User: The target is an integrase from Micromonospora.

Target sequence: MRARLRQMHIDGRTYTWRAALHSVRVNGFSRRAVYVRAWGSGGKNSQKLEADLLSAPGPYVVDDGYPTPADVRAVILCGLESGWQPEQRGGTFVLSDREHGANFAAPGFQLTNPVRPGESADPTTHEAQQQG

Starting minibinder: QEYDEDDEEFRRLLSEYNPEDIEILREFLGGSEEYLKFFIFMVESPDDFKIFIKEIREYLAAKAQ

Modelled complex:
Amino acid sequence: MRARLRQMHIDGRTYTWRAALHSVRVNGFSRRAVYVRAWGSGGKNSQKLEADLLSAPGPYVVDDGYPTPADVRAVILCGLESGWQPEQRGGTFVLSDREHGANFAAPGFQLTNPVRPGESADPTTHEAQQQG
Amino acid sequence: QEYDEDDEEFRRLLSEYNPEDIEILREFLGGSEEYLKFFIFMVESPDDFKIFIKEIREYLAAKAQ
Repeated sequence: MRARLRQMHIDGRTYTWRAALHSVRVNGFSRRAVYVRAWGSGGKNSQKLEADLLSAPGPYVVDDGYPTPADVRAVILCGLESGWQPEQRGGTFVLSDREHGANFAAPGFQLTNPVRPGESADPTTHEAQQQG
Repeated sequence: QEYDEDDEEFRRLLSEYNPEDIEILREFLGGSEEYLKFFIFMVESPDDFKIFIKEIREYLAAKAQ
């Protein structure tokens, strides 16, 4: 079953969101990747917020490395602070650690950076890769 | 209504897992049914779930010393 669309209320406004949790392997270690998508009150016709999160590396560190609703809230707040326009029709606003990491505050997770075509993986993205 | 559908689907998904694994997950999540539902709805792969449970068991065992 695919992740369900859920709602979150922040400061009297409603956001539609979904998140998917995956185990990914990075340099021989399993880490948690969280793929967050969100929309404003216009639903999927509004500007989509996209954020891909990766858990911090560590041998036994699991306590902050699984997502909670607070992590989704942090994504939405980061989007709003960074210029995401949930009332605008269409388009996609992508959060990245390079551009928006300073506005993202969630323990145990960091934003990732999209890999551009022809670009090597940025070391600050924690070298996260989804294997097919 | 939306709440009723989510509860039915949640119970169906829970029934597909080993009850012992679900109890470990509940302990990790502090007994929160809300957080358990959140977790269960996000996991899309049974193989990933097994990995998560193994990691959580190891964490809880290490924490208990």

Reply: Every structure and effect described here comes from a computer model's assessment of the interface, not from measurement.

User: What do E9S, F28W and E44F do in the first round?

Reply: They come out far behind in the prediction. In the starting design, Glu9 grazes target Arg4, Phe28 rests on target Val62 and Tyr66, and loop residue Glu44 hydrogen-bonds to the backbone of target Ala3. The variant has no reliable pose; the larger rings may crowd the interface, but that is a guess.

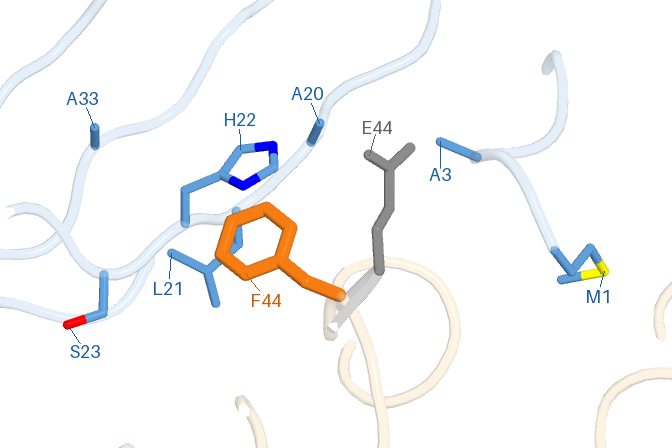
E44F laid onto the earlier pose near target Ala20, Leu21 and His22, with the old side chain gray, the new one orange and target residues blue. In every panel, a dashed line is a polar contact in that particular model; the text follows the consensus of the predictions, so the two can differ.

User: What about Y35K, in helix 3?

Reply: Predicted binding is stronger, and this becomes the working design. Tyr35 lies against target Thr68 and Pro69, whereas Lys35 packs and hydrogen-bonds with target Tyr66. Its flexible chain and polar tip may suit that loop better than a rigid ring.

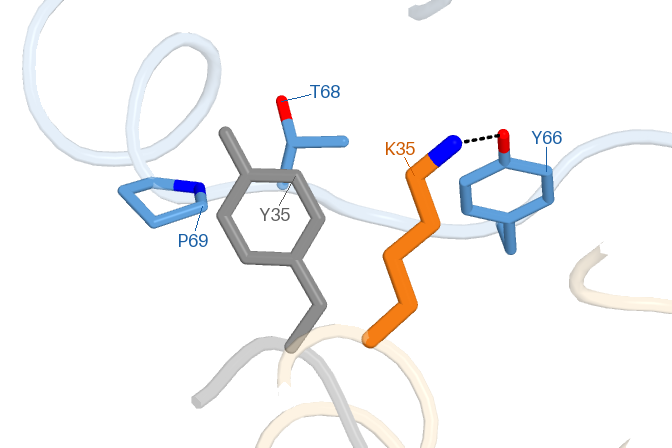
Y35K beside target Tyr66, Thr68 and Pro69.

User: And K35M with D48L?

Reply: The predicted effect is strongly negative. Met35 touches target Tyr66 and Thr68 but loses the hydrogen bond, while Leu48, in helix 4, settles against target His22. The added nonpolar contact apparently cannot make up for removing two charged groups, though either mutation could be responsible.

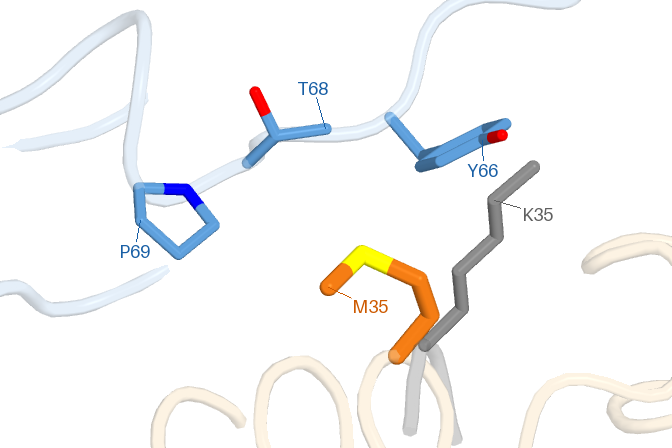
K35M near target Tyr66, Thr68 and Pro69.

User: How does E5F fare, in helix 1?

Reply: It is a much poorer predicted binder. Glu5 forms a salt bridge with target Arg4, while Phe5 only brushes target Arg6. The pose shifts and binder Asp6 loses its bridge to that Arg6, suggesting that acidic side chains help position this helix.

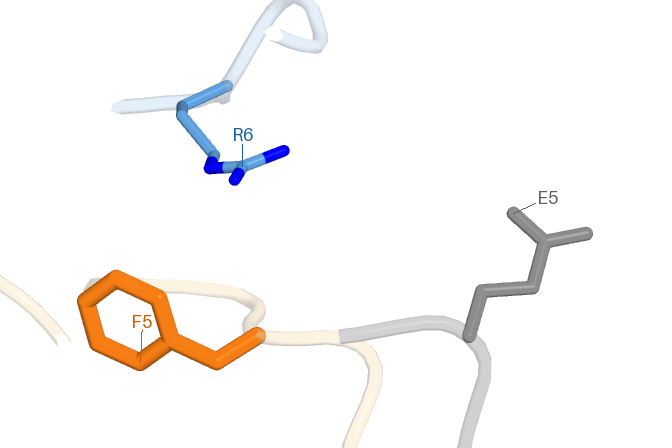
E5F near target Arg6, with the old binder laid onto the new pose.

User: Next, E9Q, F38H and F41Y?

Reply: This trio comes out behind in the prediction. Gln9 trades contact with target Arg4 for a hydrogen bond to the target backbone, and Tyr41 touches both Arg4 and Arg6 of the target. In helix 3, Phe38 covers target Trp17, Pro67, Thr68 and Pro69; His38 keeps only Pro69 and hydrogen-bonds to target Arg6. The pose shifts, and lost hydrophobic coverage may contribute to the setback.

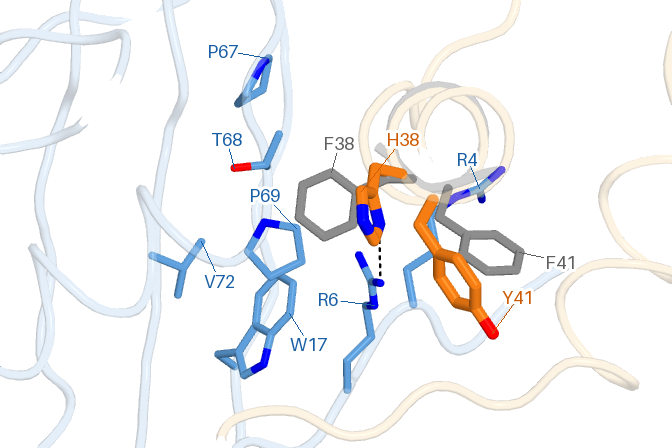
F38H and F41Y among target Arg4, Arg6, Trp17 and Pro69.

User: What happens with R12E, F28V and E58N?

Reply: Predicted binding is much weaker. Position 12 lets go of target Met1, and position 58 of target Val62. In helix 2, the smaller Val28 keeps target Tyr66 but no longer reaches target Asp64. All three lose contact, so none can be singled out.

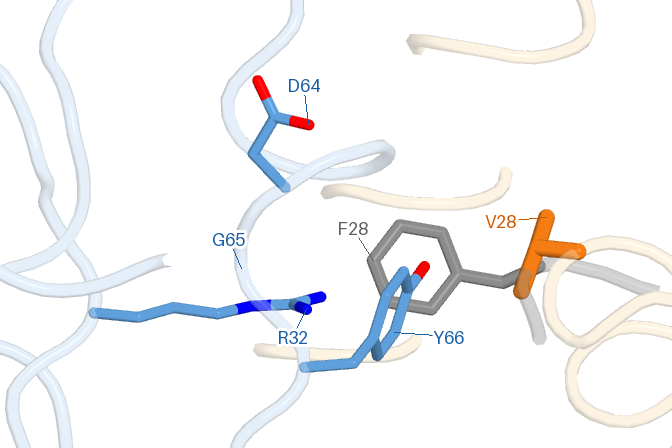
F28V near target Asp64 and Tyr66.

User: And K63E, near the end of helix 4?

Reply: The prediction puts it far behind. Lys63 only skims target Tyr60, and Glu63 has no lasting contact, so local contacts do not explain the size of the drop. The pose shifts, perhaps because the charge reversal disfavors the nearby acidic target loop.

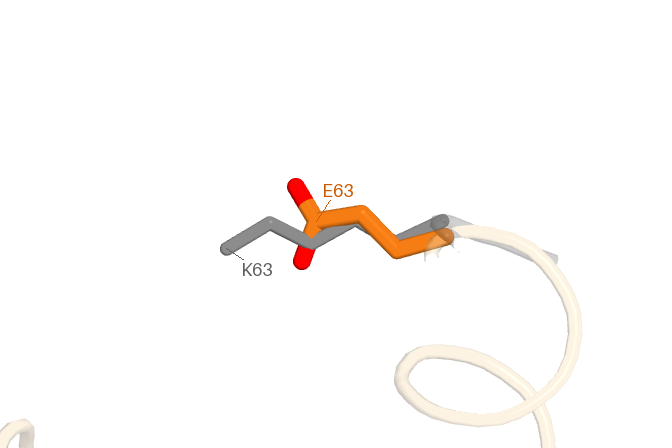
K63E, with the old binder laid onto the new pose and no target residue close enough to draw.

User: What does a round with F52M and Y59H give?

Reply: A poorer predicted binder. Met52 touches target Leu21 and His22 just as Phe52 does, while position 59 moves from target Tyr60 and Asp64 to Val62. Binder Glu55 also loses a hydrogen bond to target Ser23. The larger rings may support helix 4 better, but their roles are not separated.

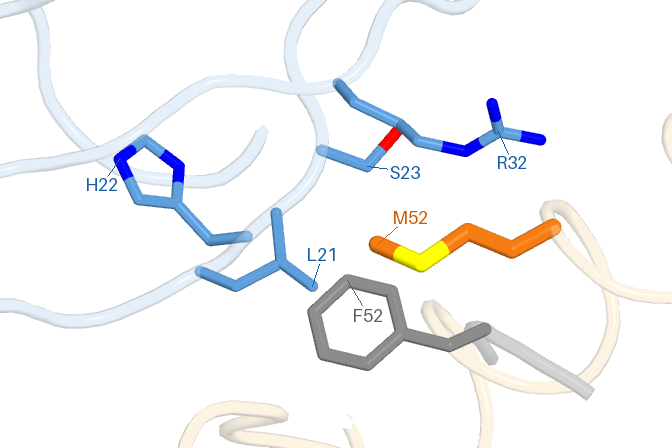
F52M beside target Leu21 and His22.

User: How about L29F with E44A?

Reply: The predicted effect is positive, and both mutations join the working design. Phe29, like Leu29, leans on target Tyr66. Glu44 rests on target Ala20, whereas Ala44 packs against target His22 and forms a backbone-to-backbone hydrogen bond with target Leu21. A small side chain plausibly lets the loop approach this strand, although Phe29 may share the credit. As the pose shifts, binder Asp48 gains a hydrogen bond to the backbone of target Ser23, and Lys35 leaves target Tyr66, so that earlier bond appears dispensable.

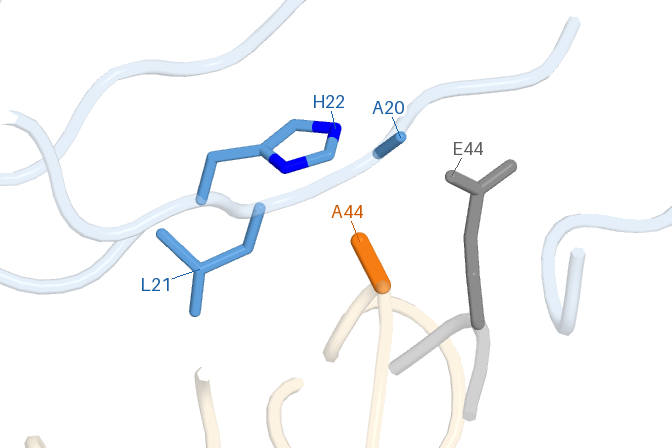
E44A along target Ala20, Leu21 and His22.

User: What of R12A, I56Q and Y59I?

Reply: Together they make predicted binding far weaker. Position 12 has no stable contact before or after. Position 56 swaps packing on target Tyr66 for a hydrogen bond, and position 59 slides from target Val61 to Val62. A polar glutamine may fit poorly among the hydrophobic side chains here.

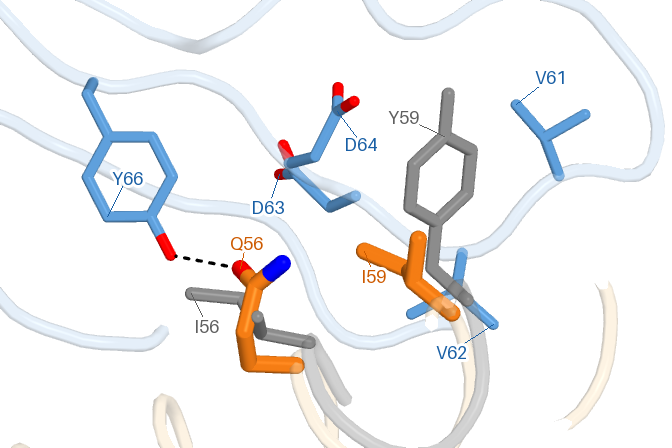
Y59I and I56Q near target Val61, Val62 and Tyr66.

User: And F41T alone, in helix 3?

Reply: It falls behind in the prediction. Phe41 lies against target Arg6, which Thr41 hardly reaches, and binder Ala44 loses target His22. Threonine is short, polar and a poor helix former, any of which could matter.

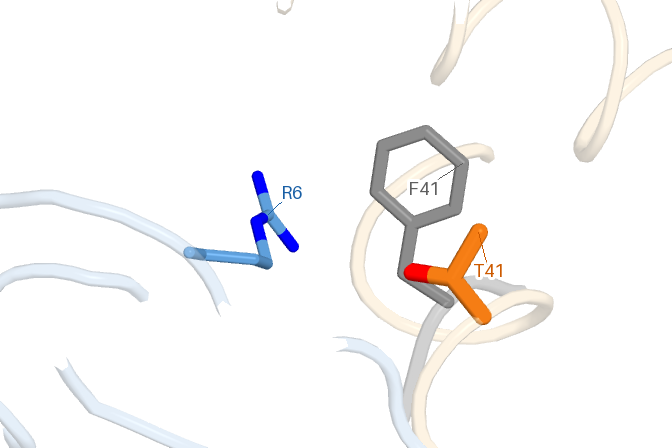
F41T beside target Arg6.

User: What do I40W and F52Y do?

Reply: The predicted effect is sharply negative. Ile40 has no regular target contact, but Phe52 now sits among target Leu21, His22, Ser23, Arg32 and Tyr66. The variant cannot be placed with confidence. The added hydroxyl might not fit, or the tryptophan might disturb the binder's fold.

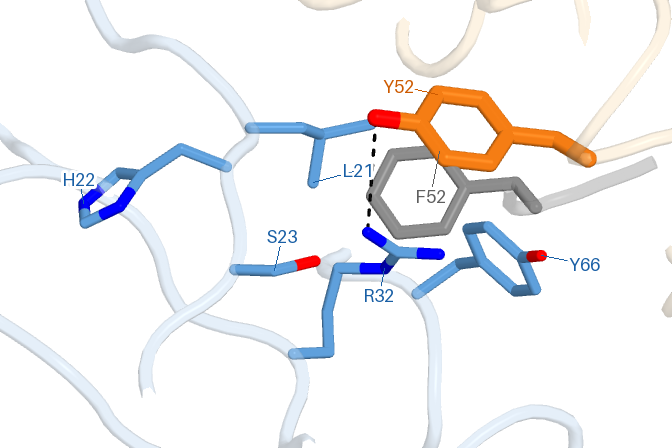
F52Y among target Leu21, His22, Ser23, Arg32 and Tyr66.

User: Next, F38L, F39L and M42R?

Reply: This is a far poorer predicted binder. Phe38 and Met42 share target Trp17, Phe39 spans target Leu21 and Tyr66, and Met42 bonds backbone to backbone with target Leu21. No dependable pose emerges, plausibly because two rings disappear and a charge enters the hydrophobic center.

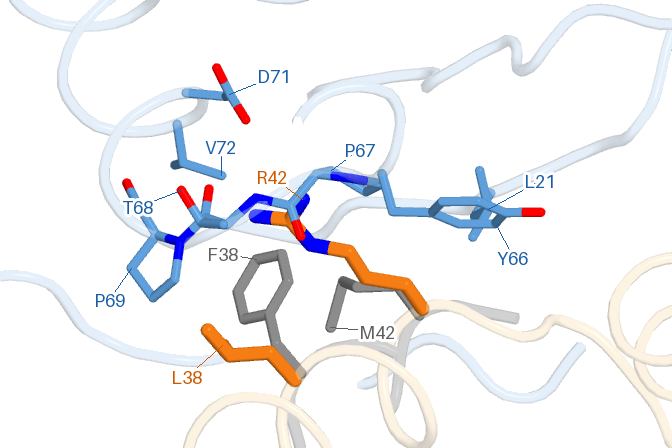
M42R and F38L laid onto the earlier pose near target Leu21, Pro67, Thr68 and Pro69.

User: And D6Y, F28H and M42W?

Reply: They land well behind in the prediction, by a large margin. Asp6 pairs with target Arg6, Phe28 lines the target loop from Val61 to Tyr66, and Met42 tucks against target Trp17 and Ala19. The new pose is too uncertain to read, but lost charge, added polarity and extra bulk are all possible causes.

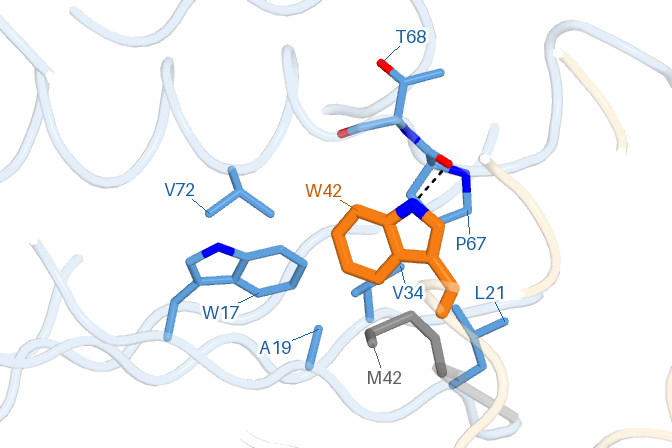
M42W near target Trp17, Ala19 and Leu21.

User: How do D7E, F38W and F41L fare?

Reply: Predicted binding is stronger, so the working design takes all three. Position 7 stays off the interface. Trp38 keeps target Trp17 and Pro69 and adds Arg6, while target Pro67 and Thr68 pass to binder Met42. Leu41 scarcely touches target Arg6, so the broad indole may take over the role of Phe41. Losing that ring is therefore tolerable in this combination, though no mutation is isolated.

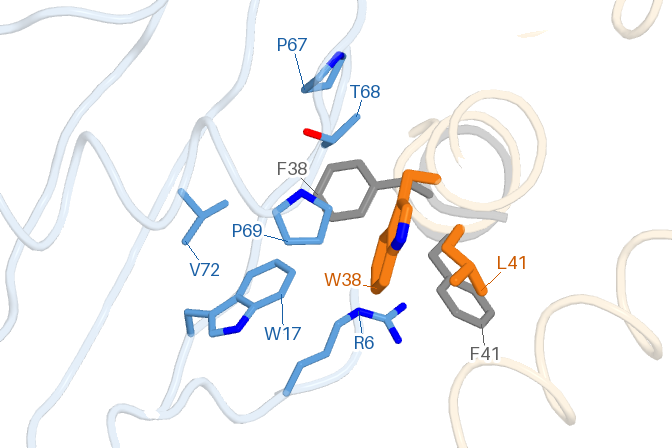
F38W and F41L near target Arg6, Trp17 and Pro69.

User: What about F29I with Y59F?

Reply: The predicted effect is negative. Ile29 still meets target Tyr66, and Phe59 packs on target Tyr60, where Tyr59 only grazes target Val61. Binder Asp48 loses a hydrogen bond to target His22, but the contacts offer no clear cause.

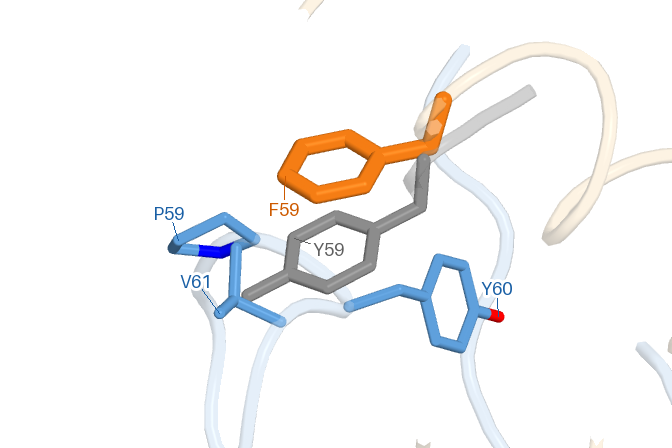
Y59F near target Tyr60 and Val61, with the old binder laid onto the new pose.

User: And M42L?

Reply: Predicted binding is essentially unchanged, and Met42 stays. Leu42 gives up target Thr68 and Pro69 but keeps Trp17, Ala19, Pro67 and the backbone bond to target Leu21. A medium-sized hydrophobic side chain seems sufficient.

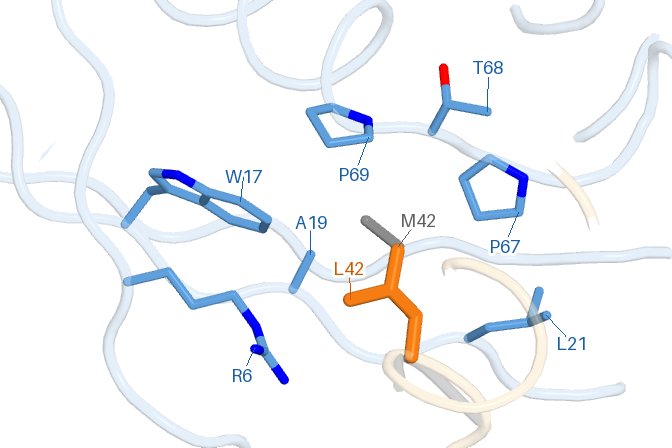
M42L among target Trp17, Ala19, Leu21 and Pro67.

User: What do D6F, A44M and F52Y give?

Reply: Much weaker predicted binding. Phe6 replaces the salt bridge to target Arg6 with simple packing, and Met44 touches target Leu21 but loses the backbone bond. Tyr52 hydrogen-bonds to target Arg32 while leaving target Leu21, His22, Ser23 and Tyr66. Each loss could contribute.

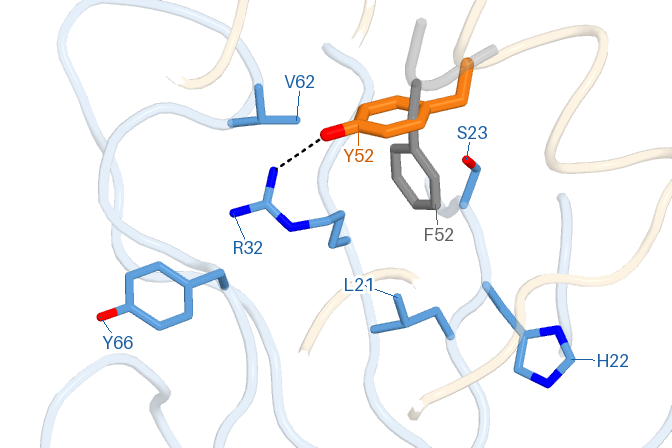
F52Y near target Leu21, His22, Arg32 and Val62.

User: Which design is best overall, and what does this target want?

Reply: The best carries D7E, L29F, Y35K, F38W, F41L and E44A. It comes out far ahead of the start in the prediction, with a confidently modelled interface.

Final sequence: QEYDEDEEEFRRLLSEYNPEDIEILREFFGGSEEKLKWFILMVASPDDFKIFIKEIREYLAAKAQ

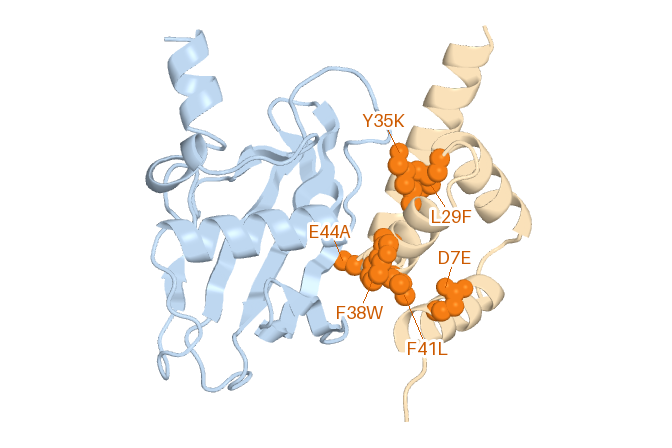
The final complex, with the target pale blue, the binder pale orange and side chains that differ from the start as orange spheres.

The predictions favor a hydrophobic center on helix 3: Trp38 against target Arg6, Trp17 and Pro69, Phe39 against target Leu21 and Tyr66, and methionine or leucine at 42 over target Trp17 and Ala19. Binder Phe28 and Phe29 flank target Tyr66, while Phe52 covers the target strand from Leu21 to Ser23. A small Ala44 accompanies backbone pairing with target Leu21.

Around that center they favor complementary charges and hydrogen bonds. Binder Asp6 and Glu9 face the target's arginines at 4 and 6, Lys35 ends up paired with target Asp63, and Asp48 bonds to target His22 and Ser23.

The clearest things to avoid, each seen alone, are phenylalanine for binder Glu5, glutamate for binder Lys63, and threonine for binder Phe41. The predictions also disfavor bulky residues at binder position 44, arginine or tryptophan at 42, and replacing Asp6, Phe28 or Phe52, although that evidence comes only from combined mutations.